# Mutating a nanobody against a bacterial monooxygenase

The target was a protein from Bacteroidota annotated as an antibiotic biosynthesis monooxygenase. Its binding site combined a helical surface with neighbouring strands and loops, offering aromatic side chains, positive charges and exposed backbone. All structures and effects described here came from a prediction model rather than measurement, and real binding may differ.

Target sequence: MIIRIVKMTFLPEGIPDFLSLFEARKSQIRSQEGCTHLELLKDLAQDNIYFTYSYWEDPKYLEQYRNSAFFADTWAKTKALFQDKAQAWSVVREVVLA

Starting nanobody: EVQLAESGGGLVEPGGSLRLSCAASGRLFRKALMGWGRQAPGKQRELVATISPSGYTDYVDSVKGRFTISRDNAKNTVYLQMNSLKPEDTAVYYCNAYVEGERNYIDDSWGQGTQVTVSS

Residues are numbered sequentially along each chain, not by an antibody scheme, and CDR1 to CDR3 are the nanobody's binding loops. Every mutation was in the nanobody. Each mutant was made from and compared with the reference, the best design up to that point, which was initially the starting nanobody.

## 1. Ser52Asn + Asp108Trp

Ser52 in CDR2 rested against the target's Asn67. Asp108 in CDR3 lay against target Trp75 and Lys79, its backbone hydrogen-bonding to the lysine. Predicted affinity fell sharply, and no reliable bound structure emerged. Both replacements added bulk and one removed a charge, so either could have disturbed the fit.

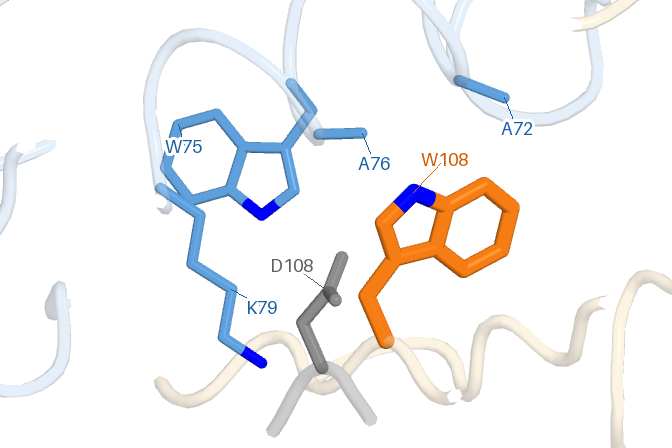
Asp108Trp near target Ala72, Trp75, Ala76 and Lys79, with the old side chain gray, the new one orange and target residues blue. Throughout, dashed lines are the polar contacts of just the one model drawn; the text follows the consensus of the predictions, so the two can differ.

## 2. Thr50Glu

Thr50 in CDR2 hydrogen-bonded to the backbone of target Asn67 and packed against Ala69. The mutant came out far behind in the prediction and could not be placed with confidence. Threonine's short hydroxyl-bearing side chain suits a close approach to backbone, where the longer, charged glutamate probably did not fit.

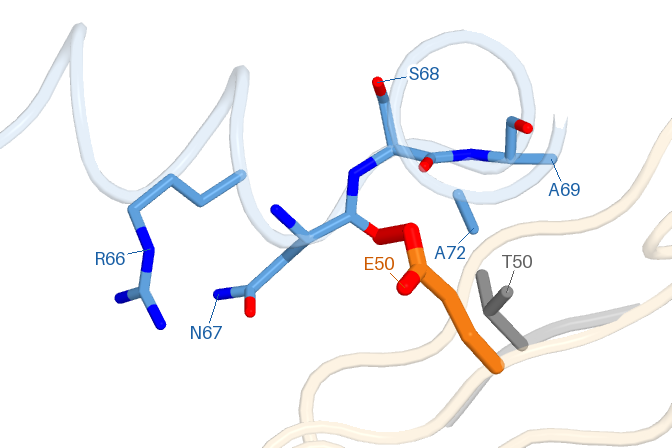
Thr50Glu beside target Arg66, Asn67, Ser68, Ala69 and Ala72.

## 3. Asn104Gly

Asn104 in CDR3 formed a backbone-to-backbone hydrogen bond with target Ala88 and touched Trp89. Predicted affinity was essentially unchanged, and the reference stayed. Glycine kept the hydrogen bond, while the Trp89 contact disappeared, as did nanobody Tyr105's contact with target Lys85. The backbone seemed to matter more here than the side chain.

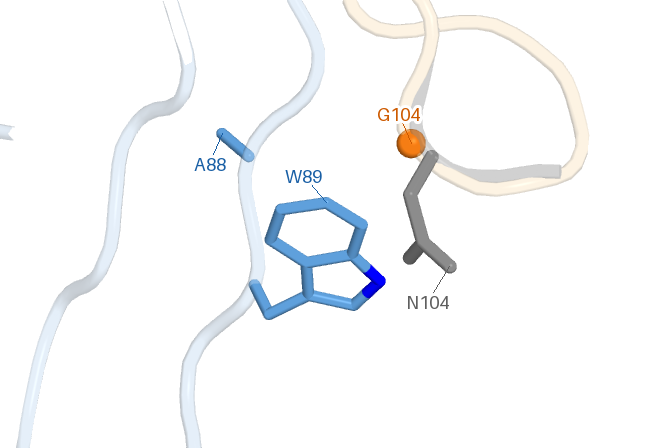
Asn104Gly with target Ala88 and Trp89.

## 4. Tyr56Arg + Gly101Asp

Tyr56 in CDR2 only grazed the target's Asn67, and Gly101 in CDR3 had no lasting contact. The mutant finished level with the reference in the prediction and was not kept. Arginine likewise only brushed Asn67 and aspartate found no partner, suggesting that both positions were peripheral. Nanobody Arg103 lost its backbone hydrogen bond to target Gln87 without evident cost.

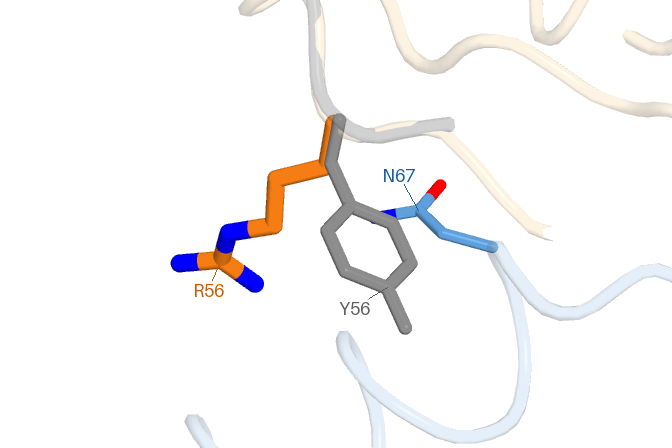
Tyr56Arg near target Asn67.

## 5. Gly101Asp + Asn104Gly

Two earlier mutations were combined, at the non-contacting Gly101 and at Asn104, which met target Ala88 and Trp89. Together they were predicted to strengthen binding, and this mutant became the reference.

The contacts did not explain the gain. Asp101 had no steady partner and Gly104 kept only the backbone bond. Nanobody Ile106 lost contact with target Ala88, and nanobody Asp107 lost its salt bridge to Lys85. Moving a flexible glycine along CDR3 may have favored a better loop shape, but neither mutation could be credited alone.

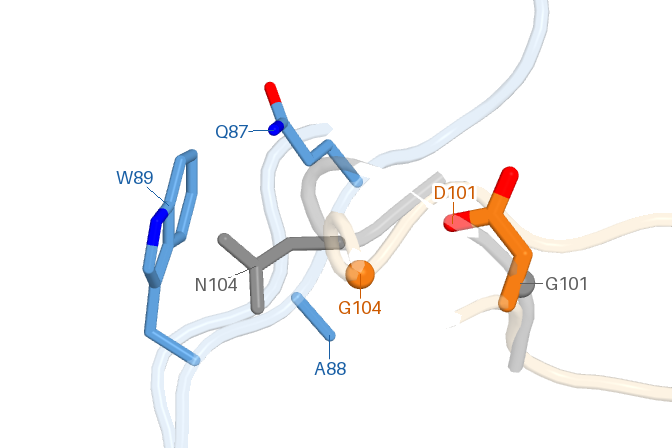
Asn104Gly and Gly101Asp with target Gln87, Ala88 and Trp89.

## 6. Ser52Gly

This mutation removed the small side chain that leaned on target Asn67. It was predicted to weaken binding greatly. Glycine scarcely reached Asn67, and new CDR3 contacts, from Ile106 to target Ala86 and from Asp108 to Lys79, did not compensate. Serine probably supplied a close fit, steadied CDR2, or both.

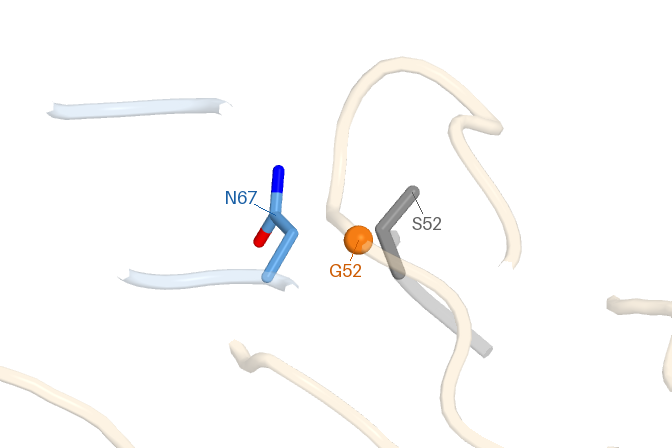
Ser52Gly beside target Asn67.

## 7. Ile106Gly

Ile106 in CDR3 packed against the target's Trp75 and paired its backbone with that of Ala86. Predicted affinity fell. Gly106 made a backbone hydrogen bond to Trp75 instead, and nanobody residues 103 to 105 lost their hold on target Gln87 and Ala88, despite new contacts to Ala86 and Lys79. A side chain at 106 apparently helped keep the loop aligned with the target strand.

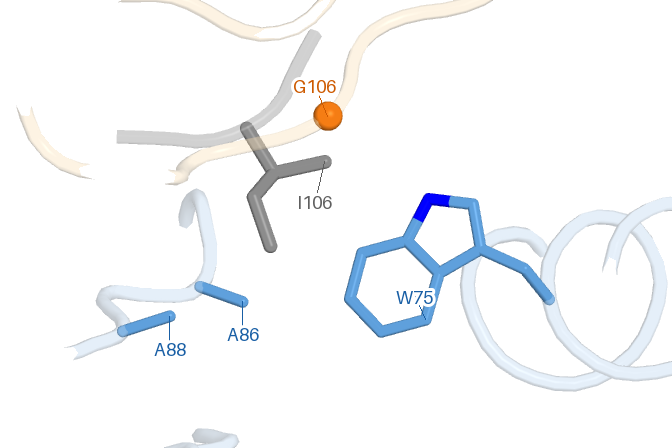
Ile106Gly with target Trp75, Ala86 and Ala88.

## 8. Tyr105Asp

Tyr105 in CDR3 lay against target Gln87. In the prediction, its replacement came out far behind. Aspartate hydrogen-bonded to Gln87, while nanobody Arg103 lost its bond to that residue. Since the same loss was tolerated in mutant 4, the likelier cause was trading a broad aromatic surface for a small charged group.

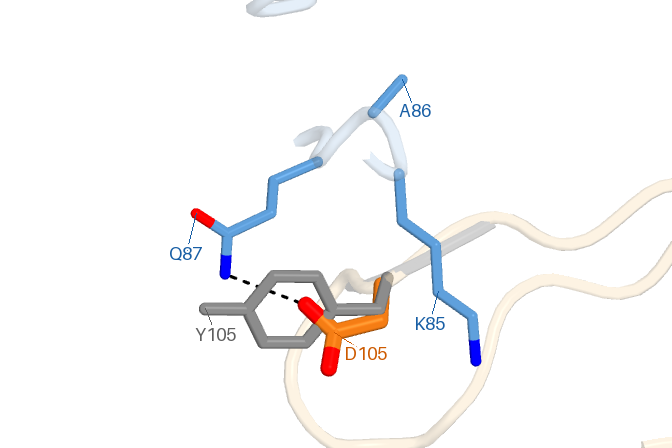
Tyr105Asp near target Lys85, Ala86 and Gln87.

## 9. Pro53Ala

Pro53 in CDR2 made no persistent contact with the target. The mutation left predicted affinity about where it was and was not carried forward. Alanine made no steady contact either, and the loop seemingly did not depend on proline's rigidity.

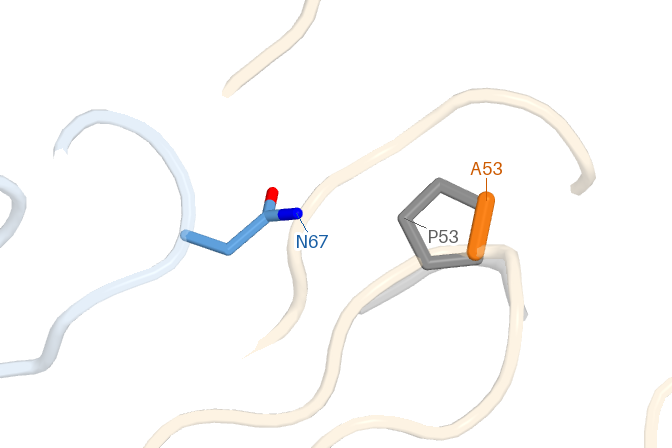
Pro53Ala near target Asn67.

## 10. Ile106Gln

Isoleucine, which touched target Trp75 and shared a backbone bond with Ala86, was this time exchanged for a polar residue. Predicted affinity rose, making this mutant the new reference.

Gln106 kept both interactions and also packed against Ala86. Nanobody Tyr98 gained a hydrogen bond to target Arg66, and nanobody Asp107 and Asp108 formed salt bridges with Lys85 and Lys79, respectively, although Asp108 left Trp75. Glutamine probably retained the packing that glycine lacked while offering an amide better suited to the charged surroundings.

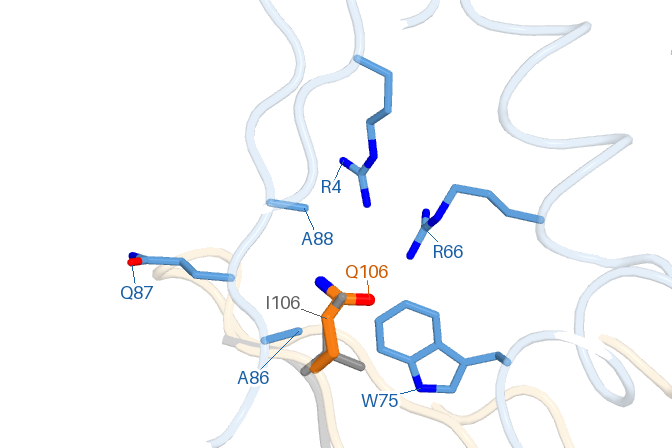
Ile106Gln among target Arg4, Arg66, Trp75, Ala86, Gln87 and Ala88.

## 11. Ser52Asp + Tyr98Val

Ser52 touched the target's Asn67, while Tyr98 in CDR3 packed against Phe71 and Trp75 and hydrogen-bonded to Arg66. The pair was predicted to weaken binding severely, leaving no dependable model of the complex. Valine lacks tyrosine's ring and hydroxyl, and aspartate brought charge to a close contact. Either could have been responsible.

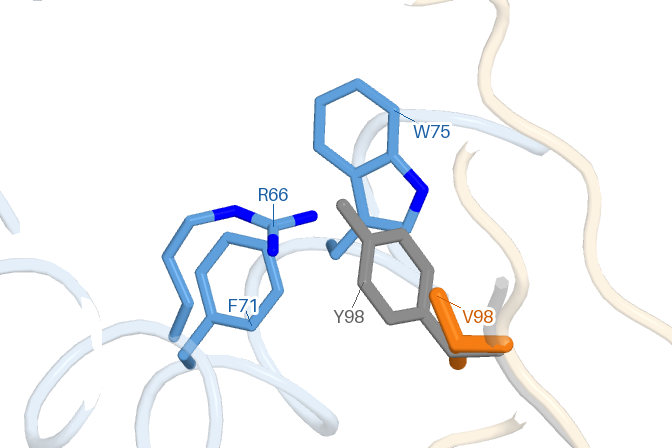
Tyr98Val with target Arg66, Phe71 and Trp75.

## 12. Glu100Gln

Glu100 in CDR3 formed salt bridges with the target's Arg4 and Arg66. With glutamine there, predicted affinity dropped steeply and the binding mode became uncertain. Because glutamine has nearly the same shape as glutamate, the result pointed to the negative charge as the feature that the arginines required.

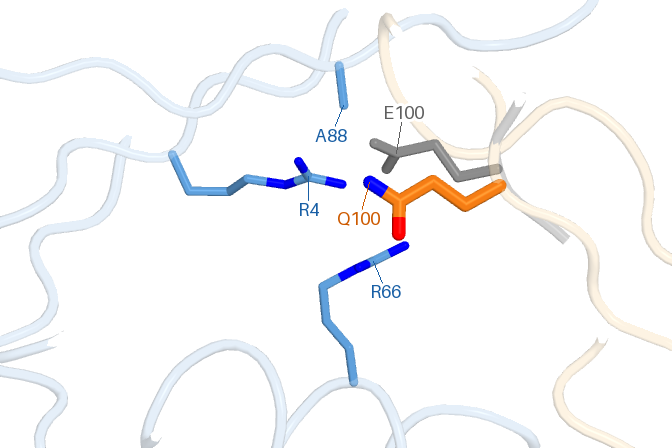
Glu100Gln laid onto the earlier design's pose, with target Arg4, Arg66 and Ala88.

## 13. Thr50Lys + Asp58Arg

Thr50 hydrogen-bonded to the backbone of target Asn67 and Ala69. Asp58, also in CDR2, bonded to the Ala69 backbone and touched Ser68 and Ala69. This mutant landed far behind in the prediction, without a trustworthy pose. Long, positive side chains probably could not reproduce such short-range bonds, though their separate effects were unknown.

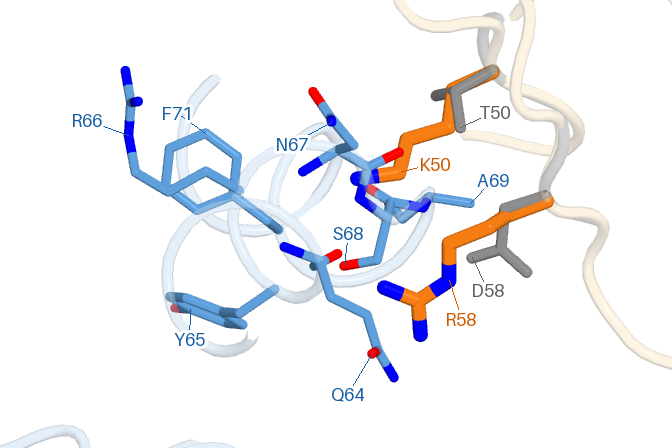
Thr50Lys and Asp58Arg laid onto the earlier design's pose, along target residues Gln64 to Ala69 and Phe71.

## 14. Leu33Ile

Leu33 in CDR1 packed against target Asn67. The prediction showed no real difference, so the reference stood. Isoleucine touched Arg66 as well, and CDR2 gained hydrogen bonds from Thr50 and Ile51 to target Asn67 and from Ser52 to Glu63. Meanwhile, framework residues Gln44 and Arg45 lost contact with target Lys77, and Leu47 lost its bond to Asp73. The gains and losses may have cancelled.

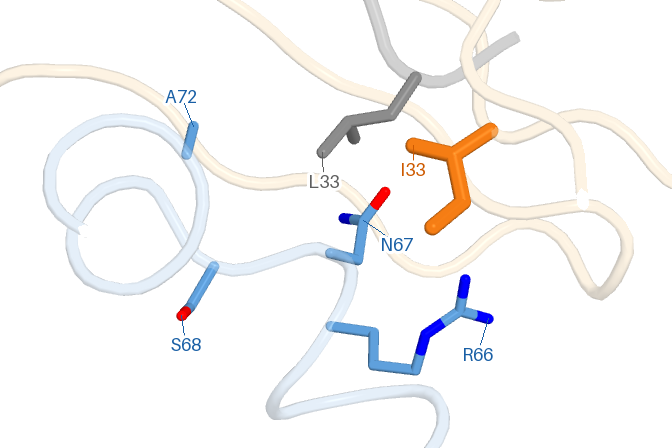
Leu33Ile near target Arg66, Asn67, Ser68 and Ala72.

## 15. Asp107Lys

Asp107 in CDR3 formed a salt bridge with target Lys85. Reversing its charge was predicted to weaken binding drastically, and no convincing complex was obtained. Mutant 5 had come out ahead without this bridge, so repulsion from the target's lysines was a likelier cause than the missing bridge alone.

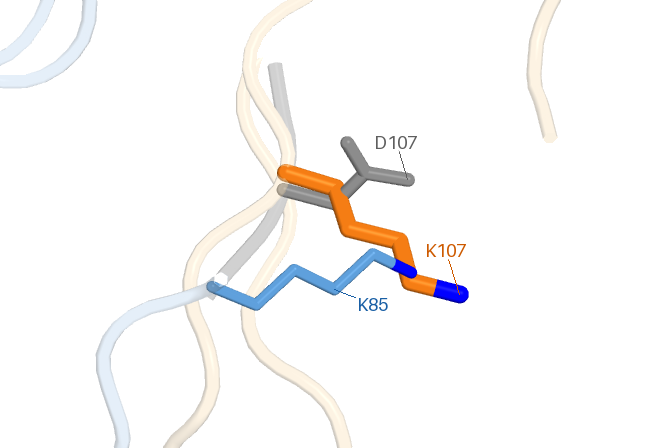
Asp107Lys laid onto the earlier design's pose, with target Lys85.

## 16. Ser52Leu + Tyr98Leu

Leucine replaced both the serine against target Asn67 and the tyrosine that met Arg66, Phe71 and Trp75. Predicted affinity fell a long way, and the nanobody's placement was unresolved. Crowding at 52 and loss of the ring at 98 were both plausible causes, which, as in mutant 11, could not be separated.

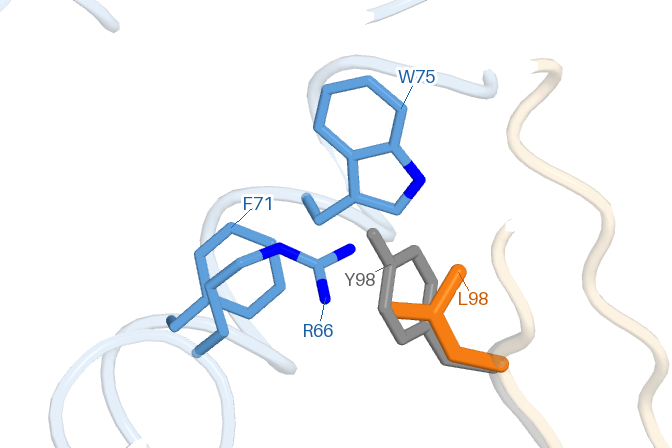
Tyr98Leu with target Arg66, Phe71 and Trp75.

## 17. Thr50Phe + Tyr105Thr

Thr50 bonded to the target backbone at Asn67 and Ala69, and Tyr105 rested on Gln87. The prediction put this mutant far behind and offered no credible pose. Phenylalanine is bulky and has no hydroxyl, while threonine offers much less surface than tyrosine. Each position had already proved sensitive alone, so both may have contributed.

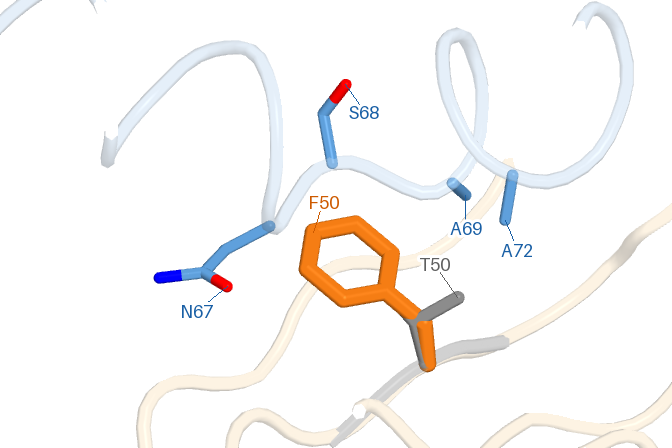
Thr50Phe laid onto the earlier design's pose, with target Asn67, Ser68, Ala69 and Ala72.

## 18. Leu33Tyr

The leucine touching target Asn67 was replaced by a larger, aromatic residue. This mutant came out ahead in the prediction and became the reference.

Tyr33 packed against target Glu63, Arg66 and Asn67. CDR2 gained the same hydrogen bonds as with isoleucine, and framework contacts were again lost, here to target Lys77 and Ala72. Since isoleucine had brought no benefit, the advantage probably lay in tyrosine's broader surface and its reach to Glu63.

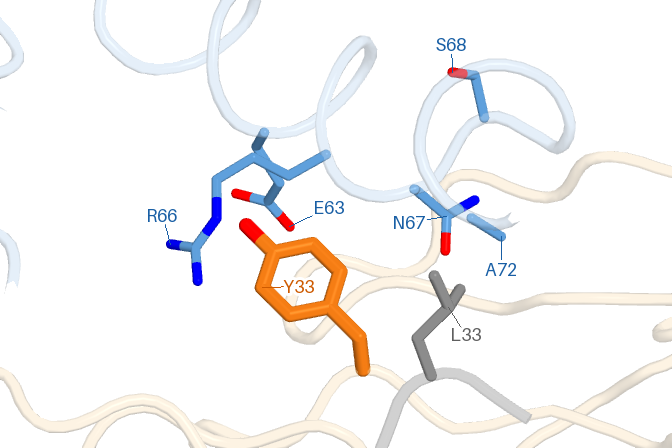
Leu33Tyr among target Glu63, Arg66, Asn67, Ser68 and Ala72.

## What the predictions favored

The best design carried Leu33Tyr + Gly101Asp + Asn104Gly + Ile106Gln. Its predicted affinity was far above that of the starting nanobody, and its interface was modelled with confidence.

Final nanobody: EVQLAESGGGLVEPGGSLRLSCAASGRLFRKAYMGWGRQAPGKQRELVATISPSGYTDYVDSVKGRFTISRDNAKNTVYLQMNSLKPEDTAVYYCNAYVEDERGYQDDSWGQGTQVTVSS

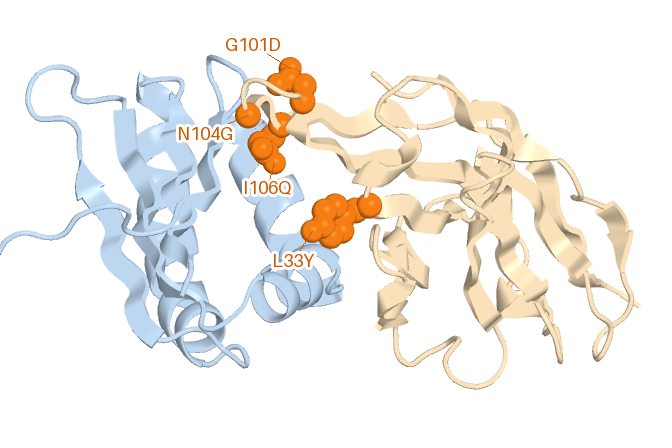
The final complex, with the target pale blue, the nanobody pale orange and side chains that differ from the start as orange spheres.

Along the target's Glu63 to Ala69 stretch, the predictions favored tyrosine at nanobody position 33 and the small hydroxyl-bearing Thr50 and Ser52. Asp58 also bonded to the backbone there, though it was never tested alone.

In CDR3, they favored negative charge facing the target's basic residues: Glu100 against Arg4 and Arg66, Asp107 against Lys85 and, less certainly, Asp108 against Lys79. Tyr105 covered target Gln87, and Tyr98, changed only in double mutants, met Phe71 and Trp75. Glutamine suited position 106, packing against target Trp75 and hydrogen-bonding to Arg66 in the final model. Gly104, favored together with Asp101, joined it in backbone pairing with target Ala88 and Ala86.

Positions 53 and 56 tolerated the replacements tried, although both touched the target in the final model. The predictions argued against long or bulky residues at 50, glycine at 52 or 106, and probably larger residues at 52. They also disfavored giving up either CDR3 tyrosine, neutralizing Glu100 or placing a positive charge at 107.